# A nanobody against a bacterial nuclear transport factor 2 family protein

A tryptophan, set in a strand just after two acidic residues, marked the site on this bacterial member of the nuclear transport factor 2 family. Nearby, the N-terminal helix offered phenylalanine, leucines and more carboxylates. All structures here, and the effects of all changes, were computed rather than measured.

Target: MNHFIQLLEEELLSADVRQSREKMDQFLSADFFEFGSSGKTYDKKSVLENLRQLELKNSQIADFTIVVEEESLVICSYRLLLNSFPHSFRSSVWCNNNDEWQMRFHQASKID

Starting nanobody: EVQLVESGGGLVQAGGSLRLSCVASGISLSRLPLAWYRQPPGNERDWVATIINRDPKYADSVKGRFTVSRDNAKNTLYLQMNSLEPEDTATYYCWDRSRDIWGQGTLVTVSS

Predicted starting complex, target first:
Amino acid sequence: MNHFIQLLEEELLSADVRQSREKMDQFLSADFFEFGSSGKTYDKKSVLENLRQLELKNSQIADFTIVVEEESLVICSYRLLLNSFPHSFRSSVWCNNNDEWQMRFHQASKID
Amino acid sequence: EVQLVESGGGLVQAGGSLRLSCVASGISLSRLPLAWYRQPPGNERDWVATIINRDPKYADSVKGRFTVSRDNAKNTLYLQMNSLEPEDTATYYCWDRSRDIWGQGTLVTVSS
Repeated sequence: MNHFIQLLEEELLSADVRQSREKMDQFLSADFFEFGSSGKTYDKKSVLENLRQLELKNSQIADFTIVVEEESLVICSYRLLLNSFPHSFRSSVWCNNNDEWQMRFHQASKID
Repeated sequence: EVQLVESGGGLVQAGGSLRLSCVASGISLSRLPLAWYRQPPGNERDWVATIINRDPKYADSVKGRFTVSRDNAKNTLYLQMNSLEPEDTATYYCWDRSRDIWGQGTLVTVSS
């Protein structure tokens, strides 16, 4: 079994989660913020309002690494592959909020 | 100090059912992504089931027969095992990956 944060990242990449306002709301902390691979910034409200534009198909995580792991905080990094080709480097901050792990911050950097 | 205690194992005939419990102490189950593993006689420990943020996941060999659940008020992880087969004979453990802590295990023997 992969690290539980890798499993959460994989769920967030799935169409089932990314296209569901309810599920995305559960995965993101109230103060969630991200830098997208295009250089645009998004907060939780903008992510939830634009779910159809978030579809990722045939995604895979490679080189998943735990950078920091503490009782209520995990920082991870990985490469995102789309259709088996390198797409971006990713880093995330996950926090345990009210007995649930939620993504607090995410950053994508496009791979050239 | 974190402790995990499994119970509910025993001898059961093929086709029967058992419910295992894993009681955690020293930490909240909502912060521990506990997993069920099993070790068949003379073999390595194999993953069985886990819950992450209320989302159950199963190994292919037990899907449709086993149900994992969690009661945060009792700080207990459960494994309901139905339609048991002799191949399900193993010592069943719960595991906290973050601290690499195992319970003592509970033996399940399924007779033909």

Numbering is sequential along each chain, without an antibody scheme. Each step changed the nanobody and was compared with the parent, the best design up to then.

## S30K+R54V

Mutant S30K+R54V lowered the predicted binding to the target. In the parent, S30 in CDR1 hydrogen-bonded to target D99, and R54 in CDR2 formed a salt bridge with target E100. Valine could not replace that charge, and lysine may have been too long for the serine's place. The variant had no reliable pose and was dropped.

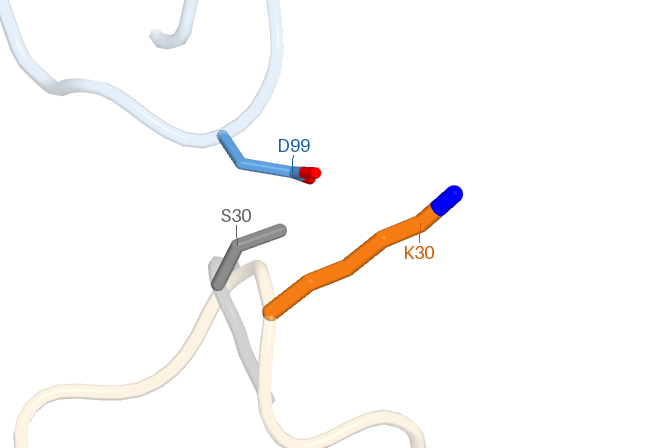
S30K beside target D99, with the old side chain gray, the new one orange and target residues blue. Here and below, any dashes link polar atoms that lie close in one sampled model; the text goes by what most predictions agree on, which may be fewer bonds.

## I27R+I52F

If tested, I27R+I52F was expected to come out far behind the parent. I27 in CDR1 had only grazed target E71, whereas I52 in CDR2 lay against the hydrophobic F4, L7 and L8 of the target helix. A rigid ring may have crowded that patch, but the binding mode became uncertain and neither change was isolated.

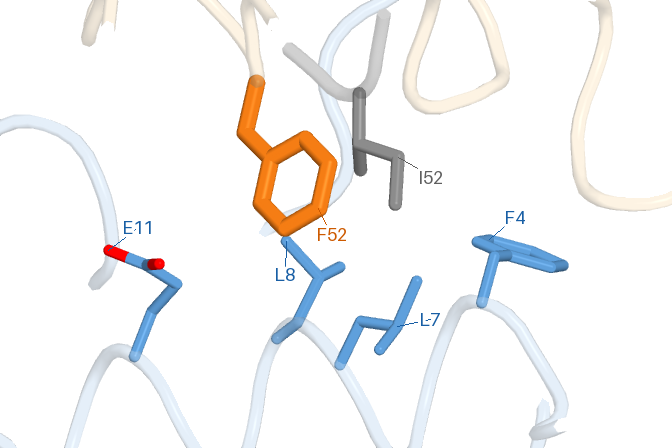
I52F with target F4, L7, L8 and E11.

## R31T+R99Y

The computation for R31T+R99Y gave weaker binding. R31 in CDR1 had hydrogen-bonded to target S72, and R99 in CDR3 had paired with target E71. Removing these positive charges plausibly reduced the attraction to an acidic surface, although no dependable pose emerged to show it.

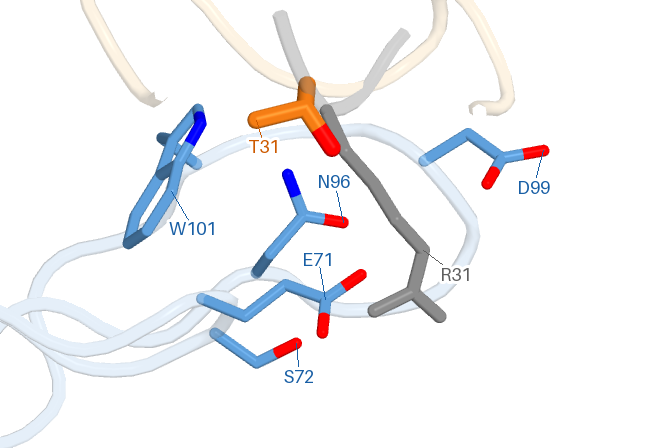
R31T overlaid on the parent's pose, with target E71, S72, N96, D99 and W101.

## N53D+K57V

Mutant N53D+K57V sharply diminished predicted binding. In CDR2, N53 had rested on target E100 and W101 and hydrogen-bonded to the W101 backbone, while K57 formed a salt bridge with target E11. The complex could not be modelled with confidence. Aspartate lacks the amide donor and would bring negative charge near E100, and valine cannot pair with E11, so either could have hurt.

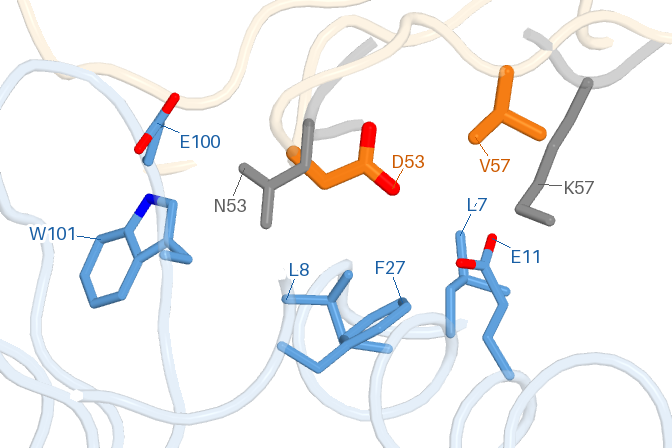
N53D+K57V with target L7, L8, E11, F27, E100 and W101.

## I27W+R97S

I27W+R97S was predicted to come out level with the parent. The larger W27 lay against target E71, as R31 now did too, while shortening R97 in CDR3 gave up its contact with target H3. Either these contacts mattered little or gain and loss cancelled. The starting design remained the parent.

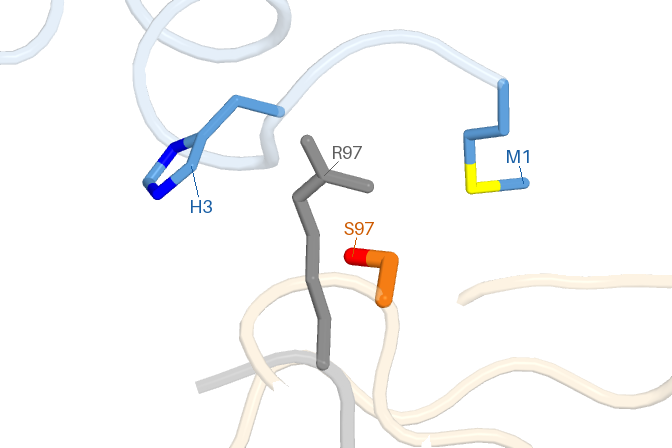
R97S with target M1 and H3.

## S28D+R99H

Computed binding was weaker for S28D+R99H. S28 in CDR1 had no stable partner, but aspartate added negative charge against an acidic target. Histidine, shorter and mostly neutral, was a poor candidate for R99's salt bridge to target E71. With the pose unresolved, both explanations remained tentative.

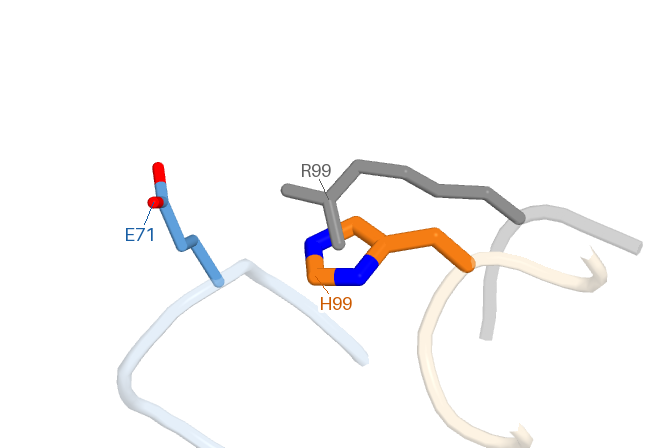
R99H overlaid on the parent's pose, with target E71.

## R97A+S98A

Mutant R97A+S98A reduced predicted binding and yielded no trustworthy pose. These CDR3 residues had touched target H3 and, faintly, target E69. Since R97 had been replaced without net cost in I27W+R97S, suspicion fell on the serine or on the combination. The old contacts alone did not explain the loss.

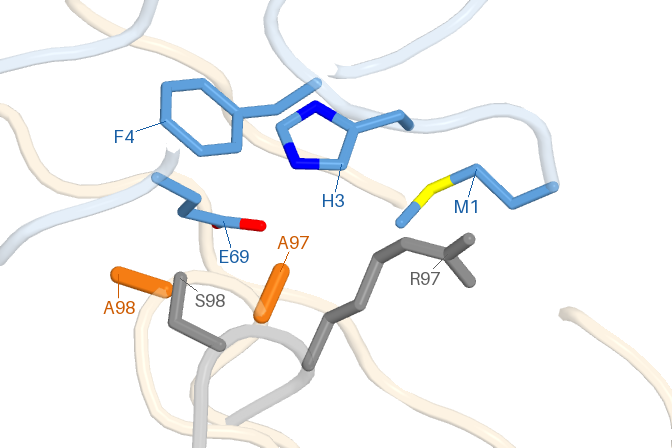
R97A+S98A overlaid on the parent's pose, with target M1, H3, F4 and E69.

## D55T

In a test, D55T would have been expected to match the parent. D55 in CDR2 had held its carboxylate close to that of target E11, and the neutral threonine settled against E11 instead. Relieving this apparent repulsion was not enough by itself, and the change was not kept.

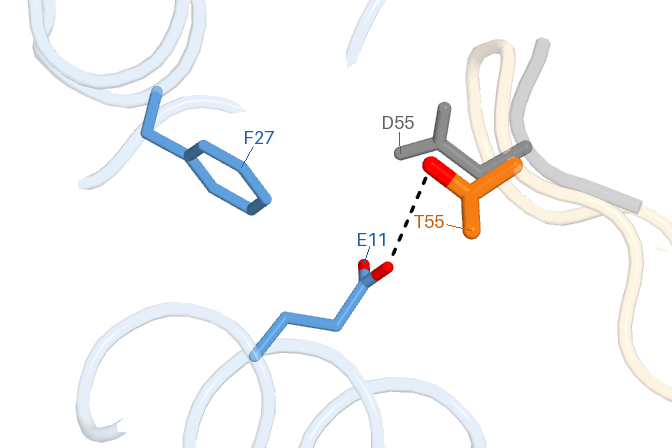
D55T with target E11 and F27.

## N53Q+R97E

The computation for N53Q+R97E left binding about unaltered. Glutamine, longer by a methylene, kept the contacts with target E100 and W101, including the backbone hydrogen bond, and also reached target L8. E97 left target H3 and merely brushed L7.

The nanobody shifted. R31 gained target F4, a salt bridge to E69 and a hydrogen bond to the E71 backbone, while P33 and I52 left F4 and S30 lost its bond to target D99. The exchange brought no net gain, and the parent stayed.

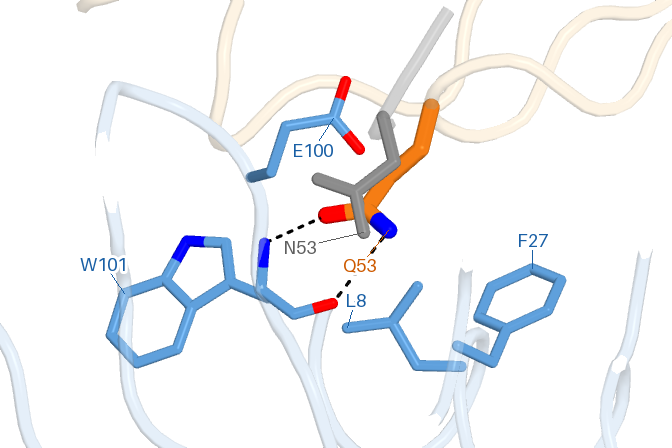
N53Q with target L8, F27, E100 and W101.

## R31H

Mutant R31H preserved predicted binding. In place of arginine's bond to target S72, histidine lay against target E71 and hydrogen-bonded to its backbone, while the main chain at position 31 bonded to target W101. Another polar side chain could evidently serve here, but without an advantage it was not adopted.

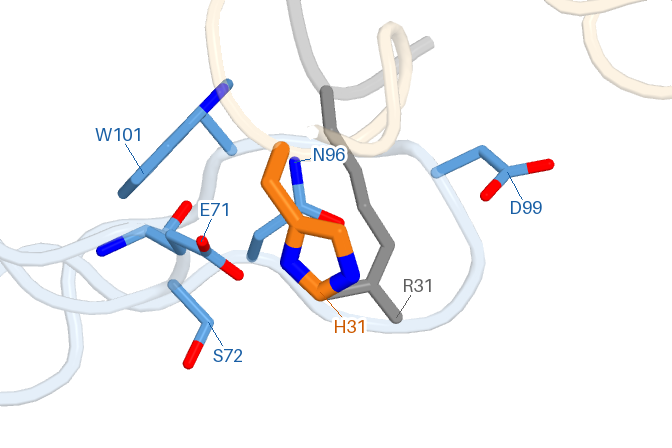
R31H with target E71, S72, N96, D99 and W101.

## N53Q+D55A

If tested, N53Q+D55A was expected to finish ahead of the parent. Q53 again added target L8 while holding E100 and W101. Alanine removed the like charge beside target E11 and made no lasting contact. The pose moved, bringing R31 to target F4, E69 and the E70 backbone, at the cost of S30's bond to target D99, I52's contact with F4 and K57's packing on E11.

Longer reach and less repulsion may have worked together, though neither change was tried alone. This variant became the parent.

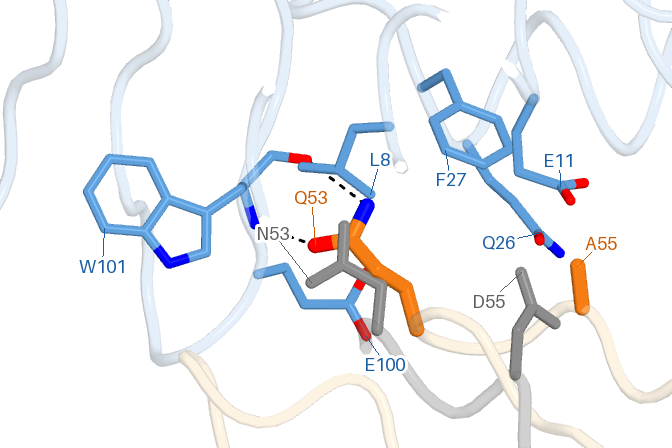
N53Q+D55A with target L8, E11, Q26, F27, E100 and W101.

## Q53F+R97I

Computed binding was far weaker for Q53F+R97I, and the pose was no longer well defined. Phenylalanine could not donate glutamine's hydrogen bond to the target W101 backbone. R97, by now resting on target L7, had been replaceable in the starting design, which made position 53 the likelier cause.

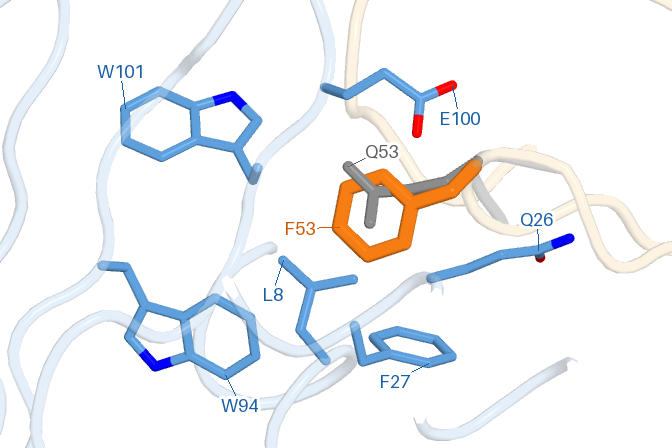
Q53F overlaid on the parent's pose, with target L8, Q26, F27, W94, E100 and W101.

## P33V+A55S

Mutant P33V+A55S greatly enhanced predicted binding. V33 in CDR1 covered target F4 and L7, as proline had, and S55 reached target K23. Q53 traded its packing on target E100 and W101 for F27. Framework N72 bonded to the backbone of target D99, and S98 came against target F4 while losing a bond to the N2 backbone.

Valine may have fitted the helix better or freed the backbone, and serine offered a small, neutral polar group. Their shares could not be separated, and both were carried forward.

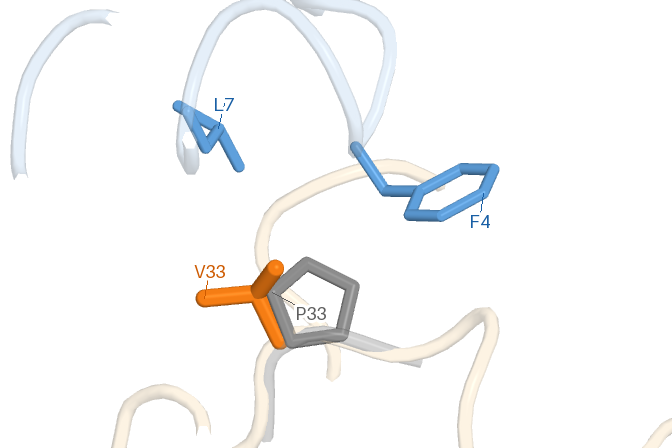
P33V with target F4 and L7.

## V33S+S98Y

V33S+S98Y was predicted to fall far behind the parent. Serine at 33 hardly reached target F4 and L7, while Y98 left F4 for target M1, N2 and H3. Q53 moved from target F27 back to W101, R31 slipped off W101, and S55 left target K23. New contacts at the chain end apparently could not replace cover on the hydrophobic patch.

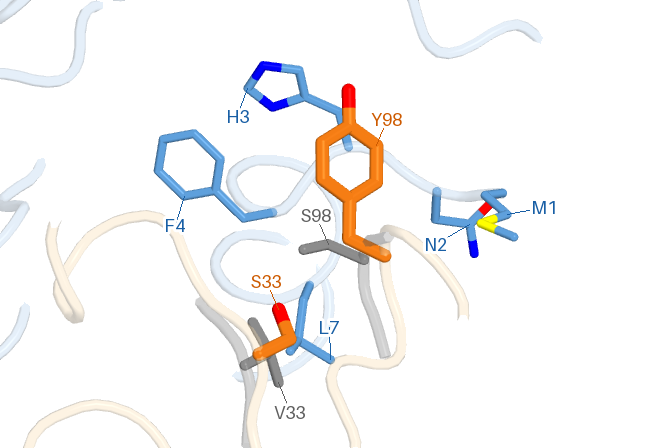
V33S+S98Y with target M1, N2, H3, F4 and L7.

## P56I

The computation for P56I gave tighter binding. Neither residue at this CDR2 position made steady contact with the target, so the effect was presumably indirect, perhaps through a less constrained loop. Q53 regained its packing on target E100 and W101, and the S30 backbone bonded to W101. S55 left target K23, and N72 lost its bond to target D99. The variant became the parent.

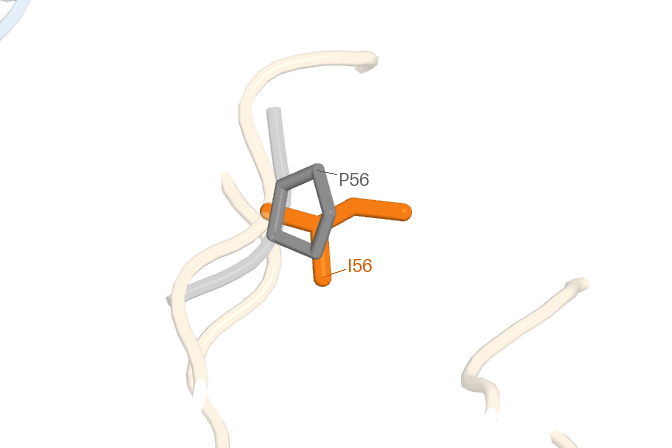
P56I, with no target residue near enough to be drawn.

## S30M+V33W

Mutant S30M+V33W severely diminished predicted binding. Methionine kept the contact with target D99 and the main-chain bond to W101, but lost serine's hydrogen bond to target N96. W33 lay on target L7 and E11 rather than F4 and L7. R31 also left target W101, Q53 left L8, and S55 lost a hydrogen bond to E11, suggesting that the added bulk displaced neighbouring residues.

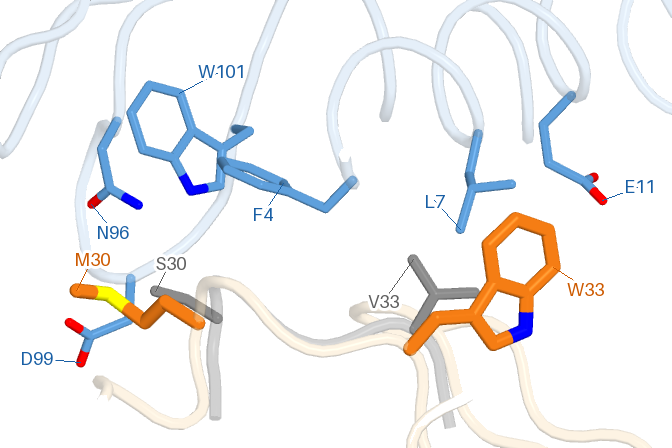
S30M+V33W with target F4, L7, E11, N96, D99 and W101.

## V33D+S98N

If tested, V33D+S98N was expected to trail the parent by a wide margin. N98 retained serine's contact with target F4 and its main-chain bond to N2, and added a side-chain bond to the N2 backbone. D33 kept target L7 but lost F4, and R97 came off L7. A carboxylate against a hydrophobic patch was the more plausible liability.

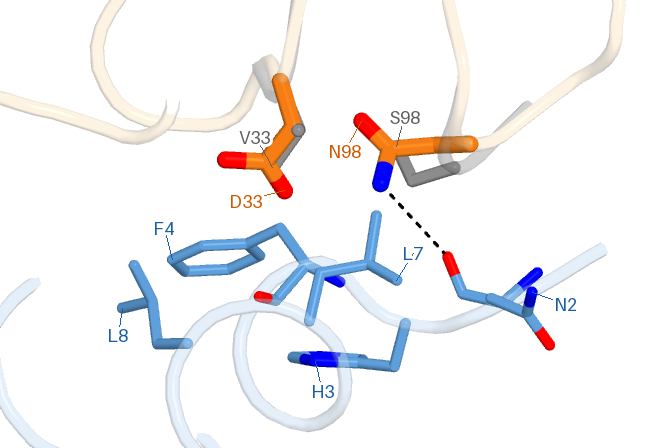
V33D+S98N with target N2, H3, F4, L7 and L8.

## Q53V

Computed binding was far weaker for Q53V, which had no convincing pose. Glutamine had spanned target L8, E100 and W101 and hydrogen-bonded to the W101 backbone. Valine was shorter and had no side-chain donor. This single change showed the position's importance, and the lack of a donor also fitted the aspartate and phenylalanine variants.

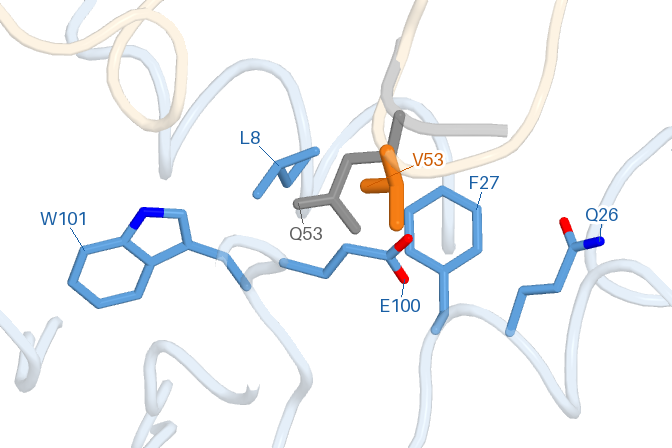
Q53V with target L8, Q26, F27, E100 and W101.

## The resulting design and the target's preferences

The best design carried P33V+N53Q+D55S+P56I. It was predicted to bind far better than the start, with a confidently modelled interface.

Final nanobody: EVQLVESGGGLVQAGGSLRLSCVASGISLSRLVLAWYRQPPGNERDWVATIIQRSIKYADSVKGRFTVSRDNAKNTLYLQMNSLEPEDTATYYCWDRSRDIWGQGTLVTVSS

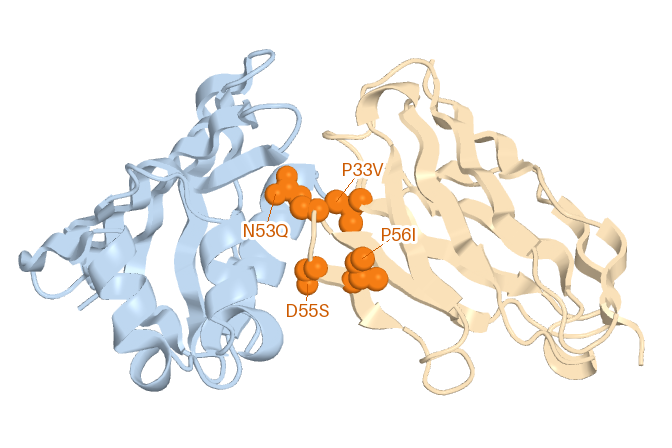
The final complex, with the target pale blue, the nanobody pale orange and side chains that differ from the start as orange spheres.

The predictions favored an amide at nanobody position 53, where glutamine could bond to the target W101 backbone and reach L8. At position 33 they favored a compact hydrophobic residue over target F4 and L7. Serine, aspartate and tryptophan there all accompanied large losses, though always with a second change. Isoleucine was preferred to proline at 56, despite making no steady contact.

Around this core, the favored design placed small polar side chains: S30 bonded to target N96, S55 bonded to target E11, and S98 lay on target F4. Positive residues met the acidic rim, with R31 paired to target E69, R54 to E100, K57 to E11 and R97 to E10, although positions 31 and 97 had tolerated substitution in the starting design. Overall, the predictions argued against removing the amide at 53, putting bulk or polarity at 33, and stripping positive charge from the rim.